# Minibinder variants against a DUF3168 domain-containing protein

The starting design was a helical minibinder of 66 residues, with its second and third helices laid against a DUF3168 domain-containing protein from Streptosporangiaceae. All structures and changes in binding described here came from computation, not measurement.

Target sequence: MSWTTDILTAIAVRLHVQGVGRWIPPGTGTYQPADIAILLGRLPSTPDRAIALAAYGVDQFADDPVNTDGTQAVQLRIRGTTDPRVADAIADACFDALQGWQAPQAGILLCTRRINAPMGVDGNNRWERADSYHLNVHRPTTLRPG

Starting design: DYERFKRMSARRKFFYLLRAISRAAERNPAIPEEARRRFLLSVYRGRGDSRALDRAYLELERRFLR

Modelled complex:
């Protein structure tokens, strides 16, 4: 399991525990139509309501062989139904769960939302958003143990 | 040590304080969640402001580290 996957999993677990959606670890089960599915990567064809987590950005750390702290950007792709208010409500619930959050056991020192952006509808007329969160992280490595 | 902290860059002070409040909360579960969140907000608002972060360090010591 990679550091990036561990960070995204920590967010997925947080959203699950806070009642925002349902996290089913890959290969351990199937989402039901009534779920708000939390997934890593991209939005699934079903269910309608979903949150896809993806890490992005190329300069998440200072590119400094000594520095163990940095910022990791994570995009939440949020989809609702044909009612535009559903995606907005899911996004608000994500914000309530994540803004100001610390998870030091996962190296997450602080989580803040930096961008919230409606993205229109998909090919099935379901409303989407792309909200960006920044994580201040502590990431020791073999050569920078921290 | 406050004198060592004061010599840090604003960036290093910021990360230091984020870690320090997390460790304090782990050691002392009696710290109210709201007090922790207010401290985090003050640190976040003061990011890049070395003097504000110096004041936050002293608050951390006084209120959370005993």
């Amino acid at each position: 399991m990679s550091w990036t996957t561990d960070i995204l999993t920590a967010i997925a677990v947080r959203l699950h525990v806070q009642g925002v959606g349902r996290w089913i670890p890959p290969g351990t089960g199937t989402y039901q139509p009534a779920d708000i599915a939390i997934l890593l990567g991209r939005l699934p064809s079903t269910p309608d309501r979903a949150i896809a987590l993806a890490a992005y950005g190329v300069d998440q750390f200072a590119d400094d062989p000594v520095n163990t702290d940095g910022t990791q950007a994570v995009q939440l792709r949020i989809r609702g139904t044909t009612d535009p208010r559903v995606a907005d409500a899911i996004a608000d619930a994500c914000f309530d769960a994540l803004q100001g959050w610390q998870a030091p056991q996962a190296g997450i020192l602080l989580c803040t939302r930096r961008i919230n952006a409606p993205m229109g509808v998909d090919g099935n007329n379901r409303w989407e958003r792309a909200d960006s969160y920044h994580l201040n992280v502590h990431r020791p490595t073999t050569l920078r143990p921290g | 040590d406050y004198e060592r902290f004061k010599r840090m860059s604003a960036r290093r002070k910021f990360f230091y304080l984020l870690r320090a409040i997390s460790r304090a909360a782990e050691r002392n579960p009696a710290i109210p969640e709201e007090a922790r969140r207010r401290f985090l907000l003050s640190v976040y608002r003061g990011r890049g402001d070395s003097r504000a972060l110096d004041r936050a360090y002293l608050e951390l010591e006084r209120r959370f580290l005993r």

On binder helix 2, F14, F15 and L18 covered the target's strands around L109, L110 and N136, while R11 and R19 engaged target D69. From helix 3, R36 and L40 met target Q102, and Y44 rested on target L110 and T112.

## 1. S22->A

Binder S22, on helix 2, lay against P104 of the target. Predicted affinity rose with alanine in its place, and this variant became the template, the design on which further mutations were made. A22 kept the same contact, and its methyl group probably suited the nonpolar proline ring better than a hydroxyl did.

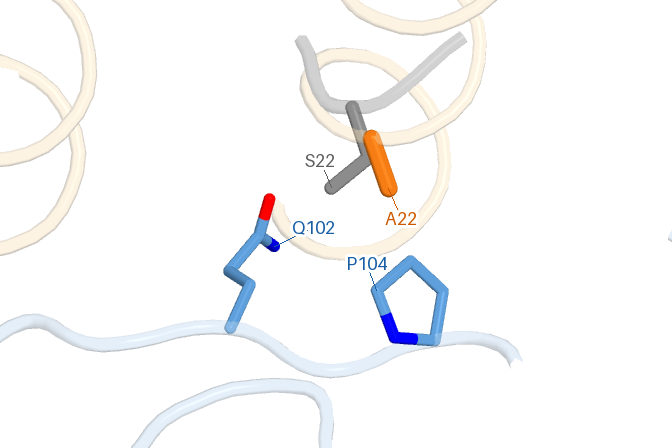
S22->A beside target Q102 and P104, with the old side chain in gray, the new one in orange and target residues in blue. Dashes in these pictures mark polar contacts in a single prediction; the discussion ignores those that don't recur across predictions.

## 2. F15->H

The ring of F15, on helix 2, covered target D69, G70, L109 and N136. Histidine brought a predicted loss and was not kept. H15 hydrogen-bonded to target N136 but left G70, and despite new contacts elsewhere, binder R11 and R19 lost their bonds to target D69. A smaller, more polar ring may have seated this stretch of helix less well.

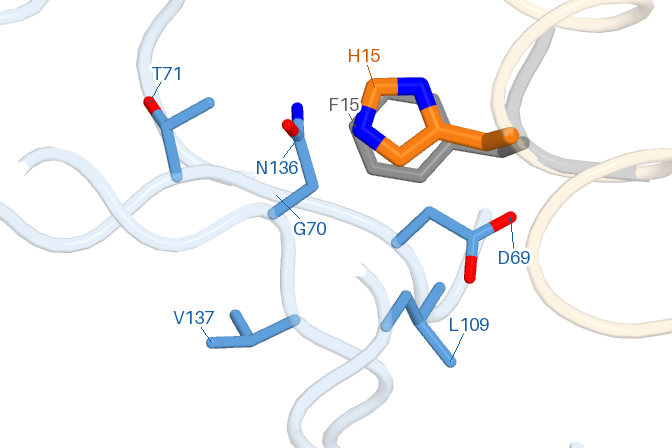
F15->H among target D69, G70, L109 and N136.

## 3. E34->A

E34, on binder helix 3, had no steady contact with the target. The mutation gave a predicted gain and joined the template. A34 made no steady contact either, but binder F14 now reached target L110, and binder R19 hydrogen-bonded to target H138. The benefit was presumably indirect, perhaps arising from alanine's strong preference for helices.

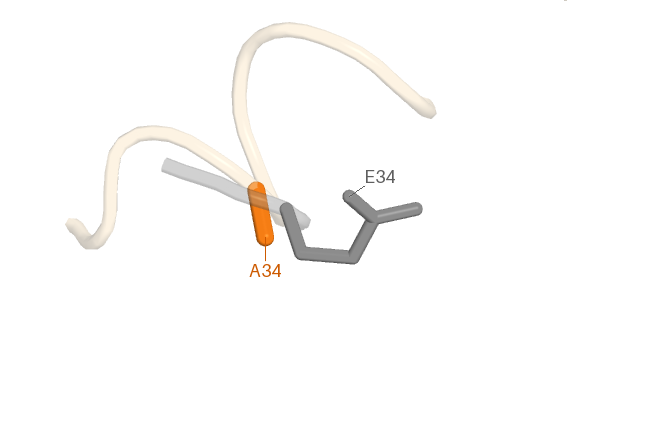
E34->A, with no target residue near enough to draw.

## 4. F14->Y + A22->S

On helix 2, F14 touched target L110 and N136, and A22 touched target P104. Predicted affinity fell sharply, so the template stood. Y14 hydrogen-bonded to target N136 but left L110, S22 hydrogen-bonded to target Q102, and the salt bridges to target D69 and R14 disappeared. The new hydrogen bonds apparently did not repay the cost of putting hydroxyls at nonpolar contacts. Undoing trial 1 probably accounted for some of the loss, though tyrosine was not tested alone.

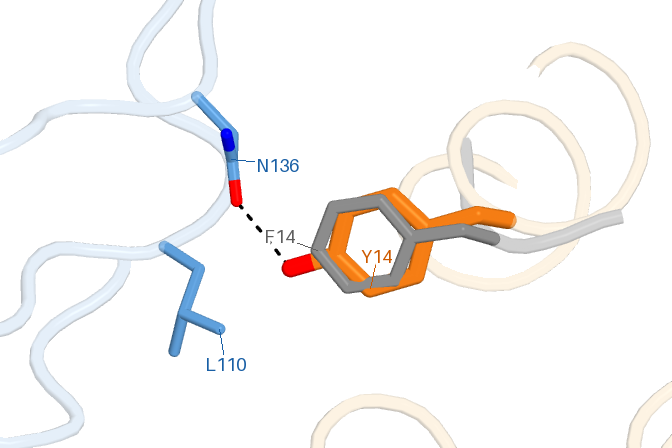
F14->Y next to target L110 and N136.

## 5. F15->N + L18->F

Both of these helix 2 residues lay on target L109 and N136. F15 also covered target D69 and G70, while L18 touched target L110 and hydrogen-bonded through its backbone to target Q102. The result was a large predicted loss, and the pair was dropped. The variant could not be placed reliably on the target, so its contacts were unknown. Either losing an aromatic ring or crowding the leucine site could have disrupted the hydrophobic patch.

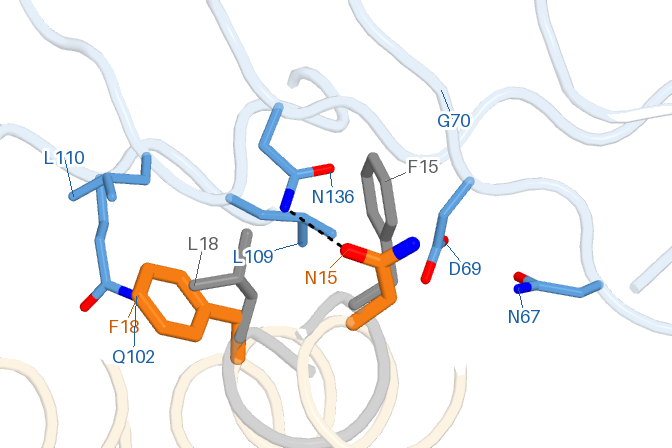
F15->N + L18->F with target D69, G70, Q102, L109, L110 and N136.

## 6. I21->M + Y44->N

I21, on helix 2, only grazed target Q102, and Y44, on helix 3, leaned on target L110 and T112. Together the mutations raised predicted affinity, and both were carried forward. M21 remained marginal, and N44 touched only target L110. Target Q102, however, gained a hydrogen bond from the backbone of binder A22 and packing from binder R36. A closer fit around that glutamine may explain the gain, which cannot be assigned to either mutation alone.

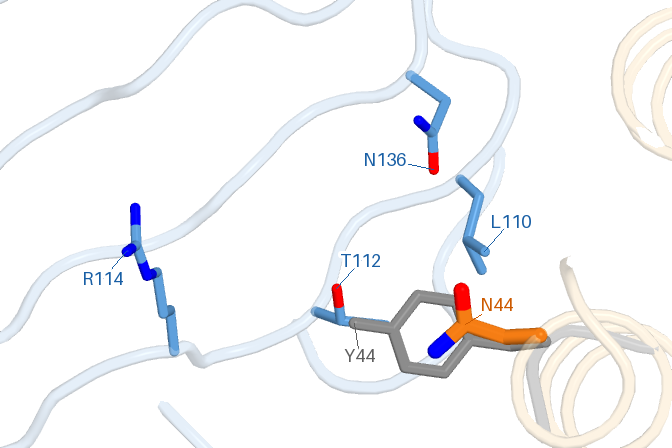
Y44->N near target L110, T112, R114 and N136.

## 7. S42->A

S42 sat on helix 3 without a lasting target contact. Predicted affinity stayed about level, and the template kept its serine. A42 also stayed clear of the target, and any added preference for a helix seemed to matter little here.

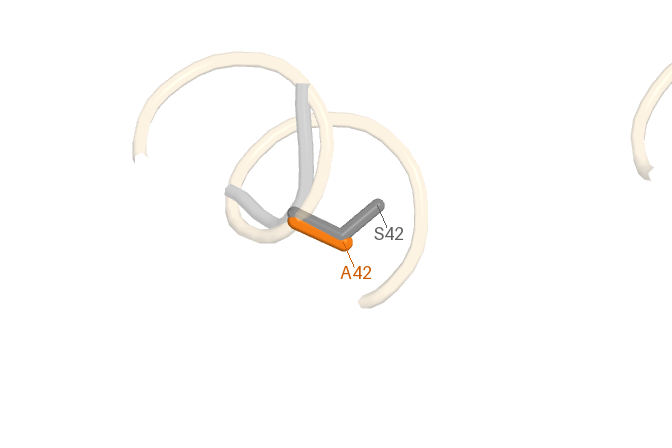
S42->A, with no target residue within drawing range.

## 8. A10->P

A10, near the start of helix 2, had no regular partner on the target. Proline produced no clear predicted change and was not adopted. P10 found no partner either. Proline usually disrupts the middle of a helix but is often accepted in the first turn, which probably explains the tolerance.

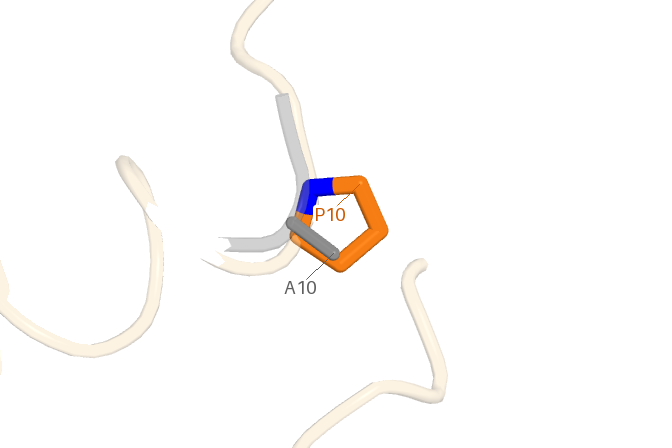
A10->P, with no target residue close enough to appear.

## 9. R11->N + L41->K

R11, on helix 2, touched target A62 and hydrogen-bonded to the backbone of target D69. L41, on helix 3, rested against target Q99 and G100. A steep fall in predicted affinity left the template as it was. N11 merely brushed target N67, K41 held no steady contact, and binder E33 lost its salt bridge to target R14. Asparagine was probably too short to stand in for arginine, and lysine may have preferred solvent to the target's loop, but their effects were not separated.

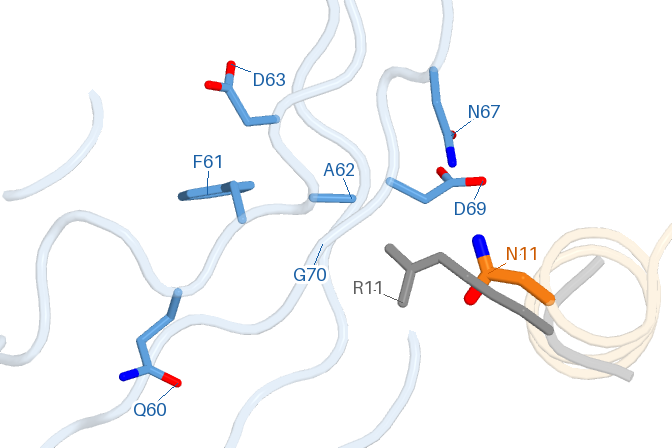
R11->N beside target A62, N67, D69 and their neighbors.

## 10. R37->Y

From helix 3, R37 hydrogen-bonded to the backbone of target D96 and Q99 and lay on G100, close to the like charge of target R14. Tyrosine caused a large predicted loss and was discarded. No dependable model of the complex emerged. Arginine can donate hydrogen bonds to several carbonyls at once, which likely outweighed any repulsion and which tyrosine could not reproduce.

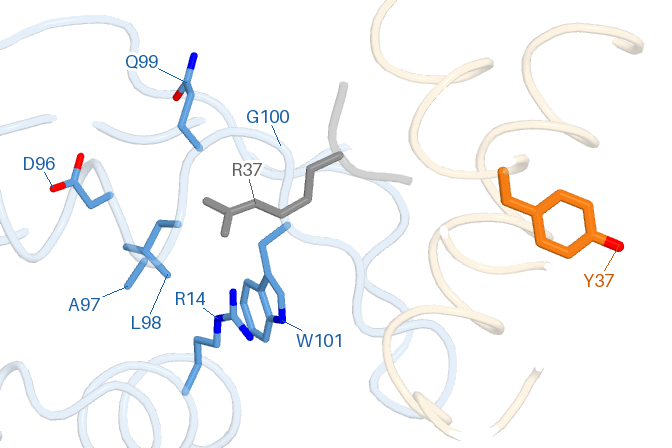
R37->Y laid onto the template's pose, with target R14, D96, Q99 and G100.

## 11. R11->E

This trial changed only binder R11, the partner of target A62 and the D69 backbone. Predicted affinity dropped far below that of the template, which kept its arginine. The binder's position became uncertain. Glutamate cannot donate the same hydrogen bond and would bring negative charge toward target D69. Together with trial 9, this suggested a need for a long, positive donor.

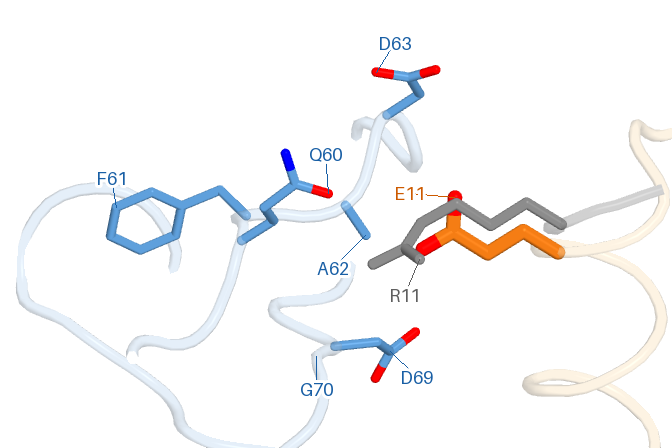
R11->E superimposed on the template's pose, near target A62, D63 and D69.

## 12. R12->Y + A22->D

On helix 2, R12 had no steady target contact, while A22 touched target P104 and bonded through its backbone to target Q102. The pair was set aside after a heavy predicted loss. Y12 lay against target D64 and hydrogen-bonded to it, whereas D22 stayed on target P104 but lost the bond to Q102. A carboxylate beside proline was plausibly unfavorable, although removing the arginine could also have been responsible.

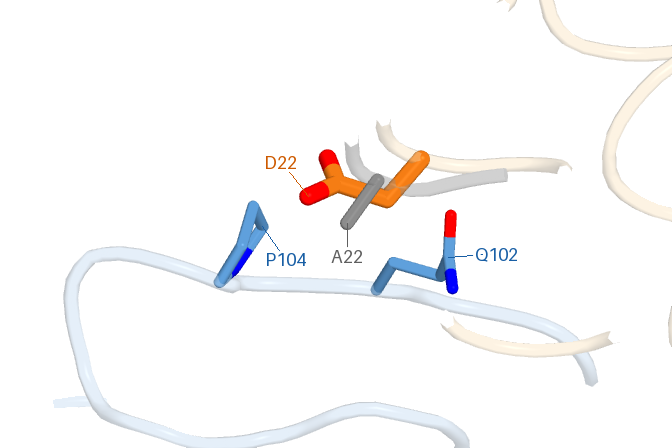
A22->D beside target Q102 and P104.

## 13. R12->L

Here binder R12, which lacked a persistent target partner, was replaced on its own. Predicted affinity fell a long way, and leucine was not retained. The variant had no reliable placement, and the template's contacts do not explain the result. One possibility, consistent with trial 12, is that the arginine supplied longer-range attraction to the target's acidic D63 and D64.

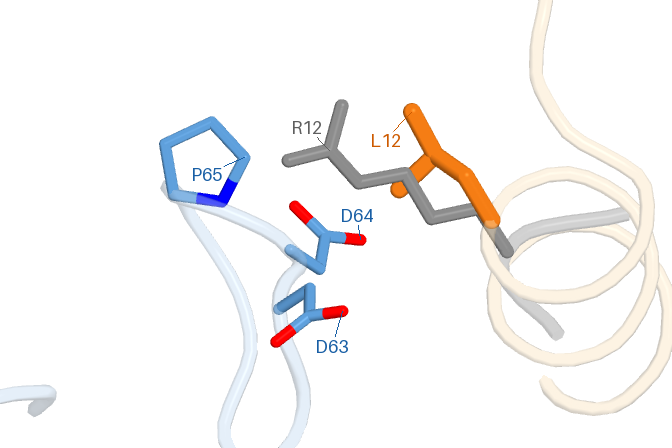
R12->L laid onto the template's pose, with target D63, D64 and P65.

## 14. R51->A

R51, on binder helix 4, made no sustained contact with the target. There was neither a clear predicted gain nor a loss, so the template was unchanged. A51 likewise lay outside the interface, suggesting that this charge contributed little.

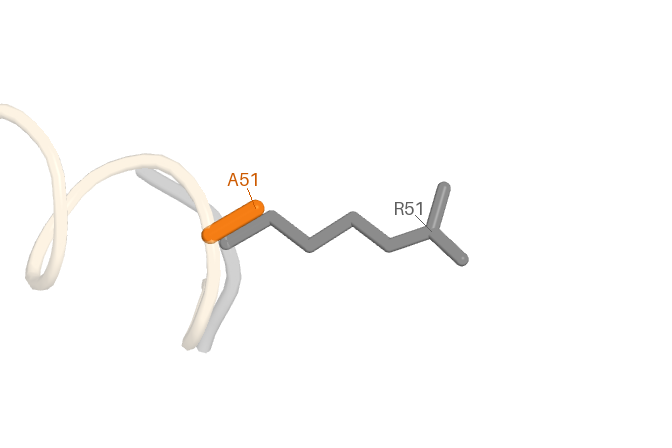
R51->A, with no target residue near enough to show.

## 15. F14->S

The F14 ring on helix 2 sat against target L110 and N136. With serine, the predicted loss was large, and phenylalanine stayed. S14 had no steady target contact, and on the neighboring helix binder R37 lost its hydrogen bond to target D96. As in trial 4, position 14 no longer touched target L110, pointing to a preference for a large, fully nonpolar side chain.

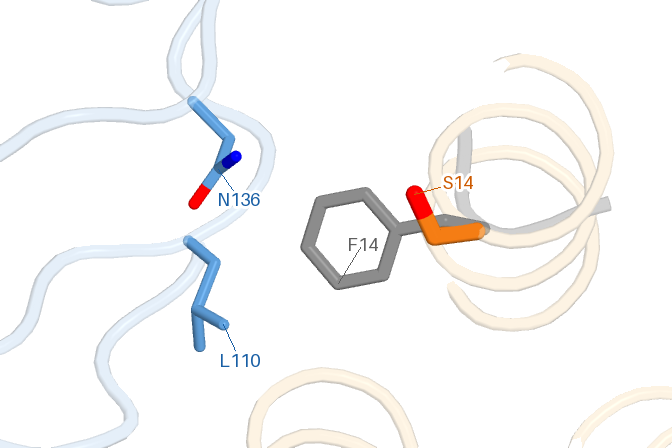
F14->S next to target L110 and N136.

## 16. A10->P + R51->E

Neither A10 on helix 2 nor R51 on helix 4 steadily touched the target. Predicted affinity was essentially unchanged, and the pair was not taken up. P10 and E51 also remained out of contact. In line with trials 8 and 14, both sites appeared permissive, even to a charge reversal at position 51.

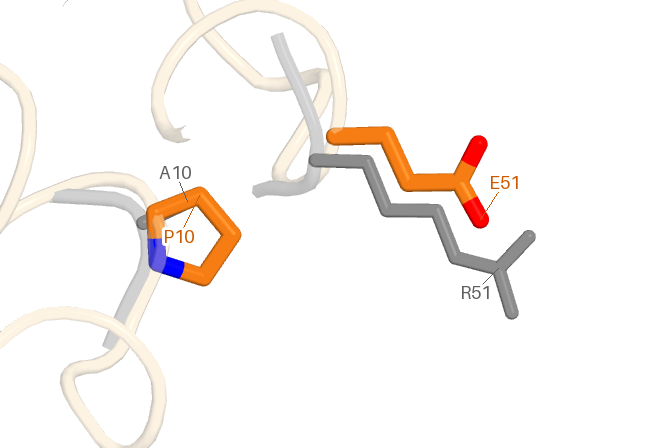
A10->P + R51->E, with no target residue close enough to draw.

## The best design and what the predictions favor

The best design was the template from trial 6, carrying I21->M + S22->A + E34->A + Y44->N. Its predicted affinity was far above that of the start, and its interface was modelled with confidence.

Final design: DYERFKRMSARRKFFYLLRAMARAAERNPAIPEAARRRFLLSVNRGRGDSRALDRAYLELERRFLR

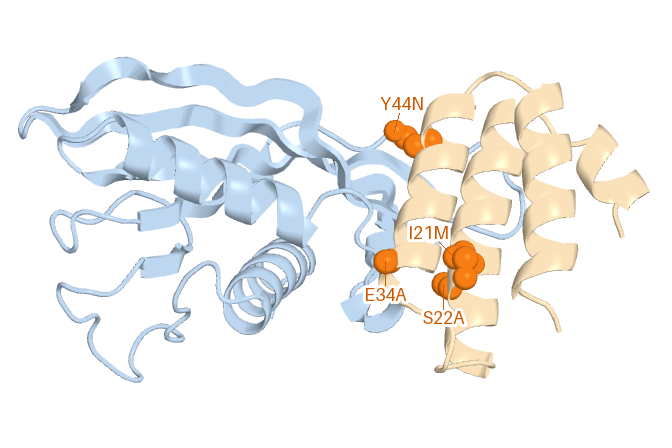
The final complex, with the target in pale blue, the binder in pale orange and side chains that differ from the start as orange spheres.

The predictions favor a nonpolar center on binder helix 2, with F14, F15 and L18 covering the target's strands around L109, L110 and N136, and a small nonpolar residue at position 22 against target P104. Around that center they favor arginines: binder R11 and R19 at target D69, R37 at the backbone of target D96 and Q99, and R12, possibly for its charge. On helix 3, the best model also has E33 paired with target R14, R36 and L40 at target Q102, and L41 on target Q99 and G100.

Alanine is preferred to glutamate at binder position 34, M21 and N44 are supported only as a pair, and positions 10, 42 and 51 tolerated the changes tried. The predictions argue against smaller or more polar residues at 14 and 15, polar or acidic ones at 22, and giving up the arginines at 11, 12 or 37.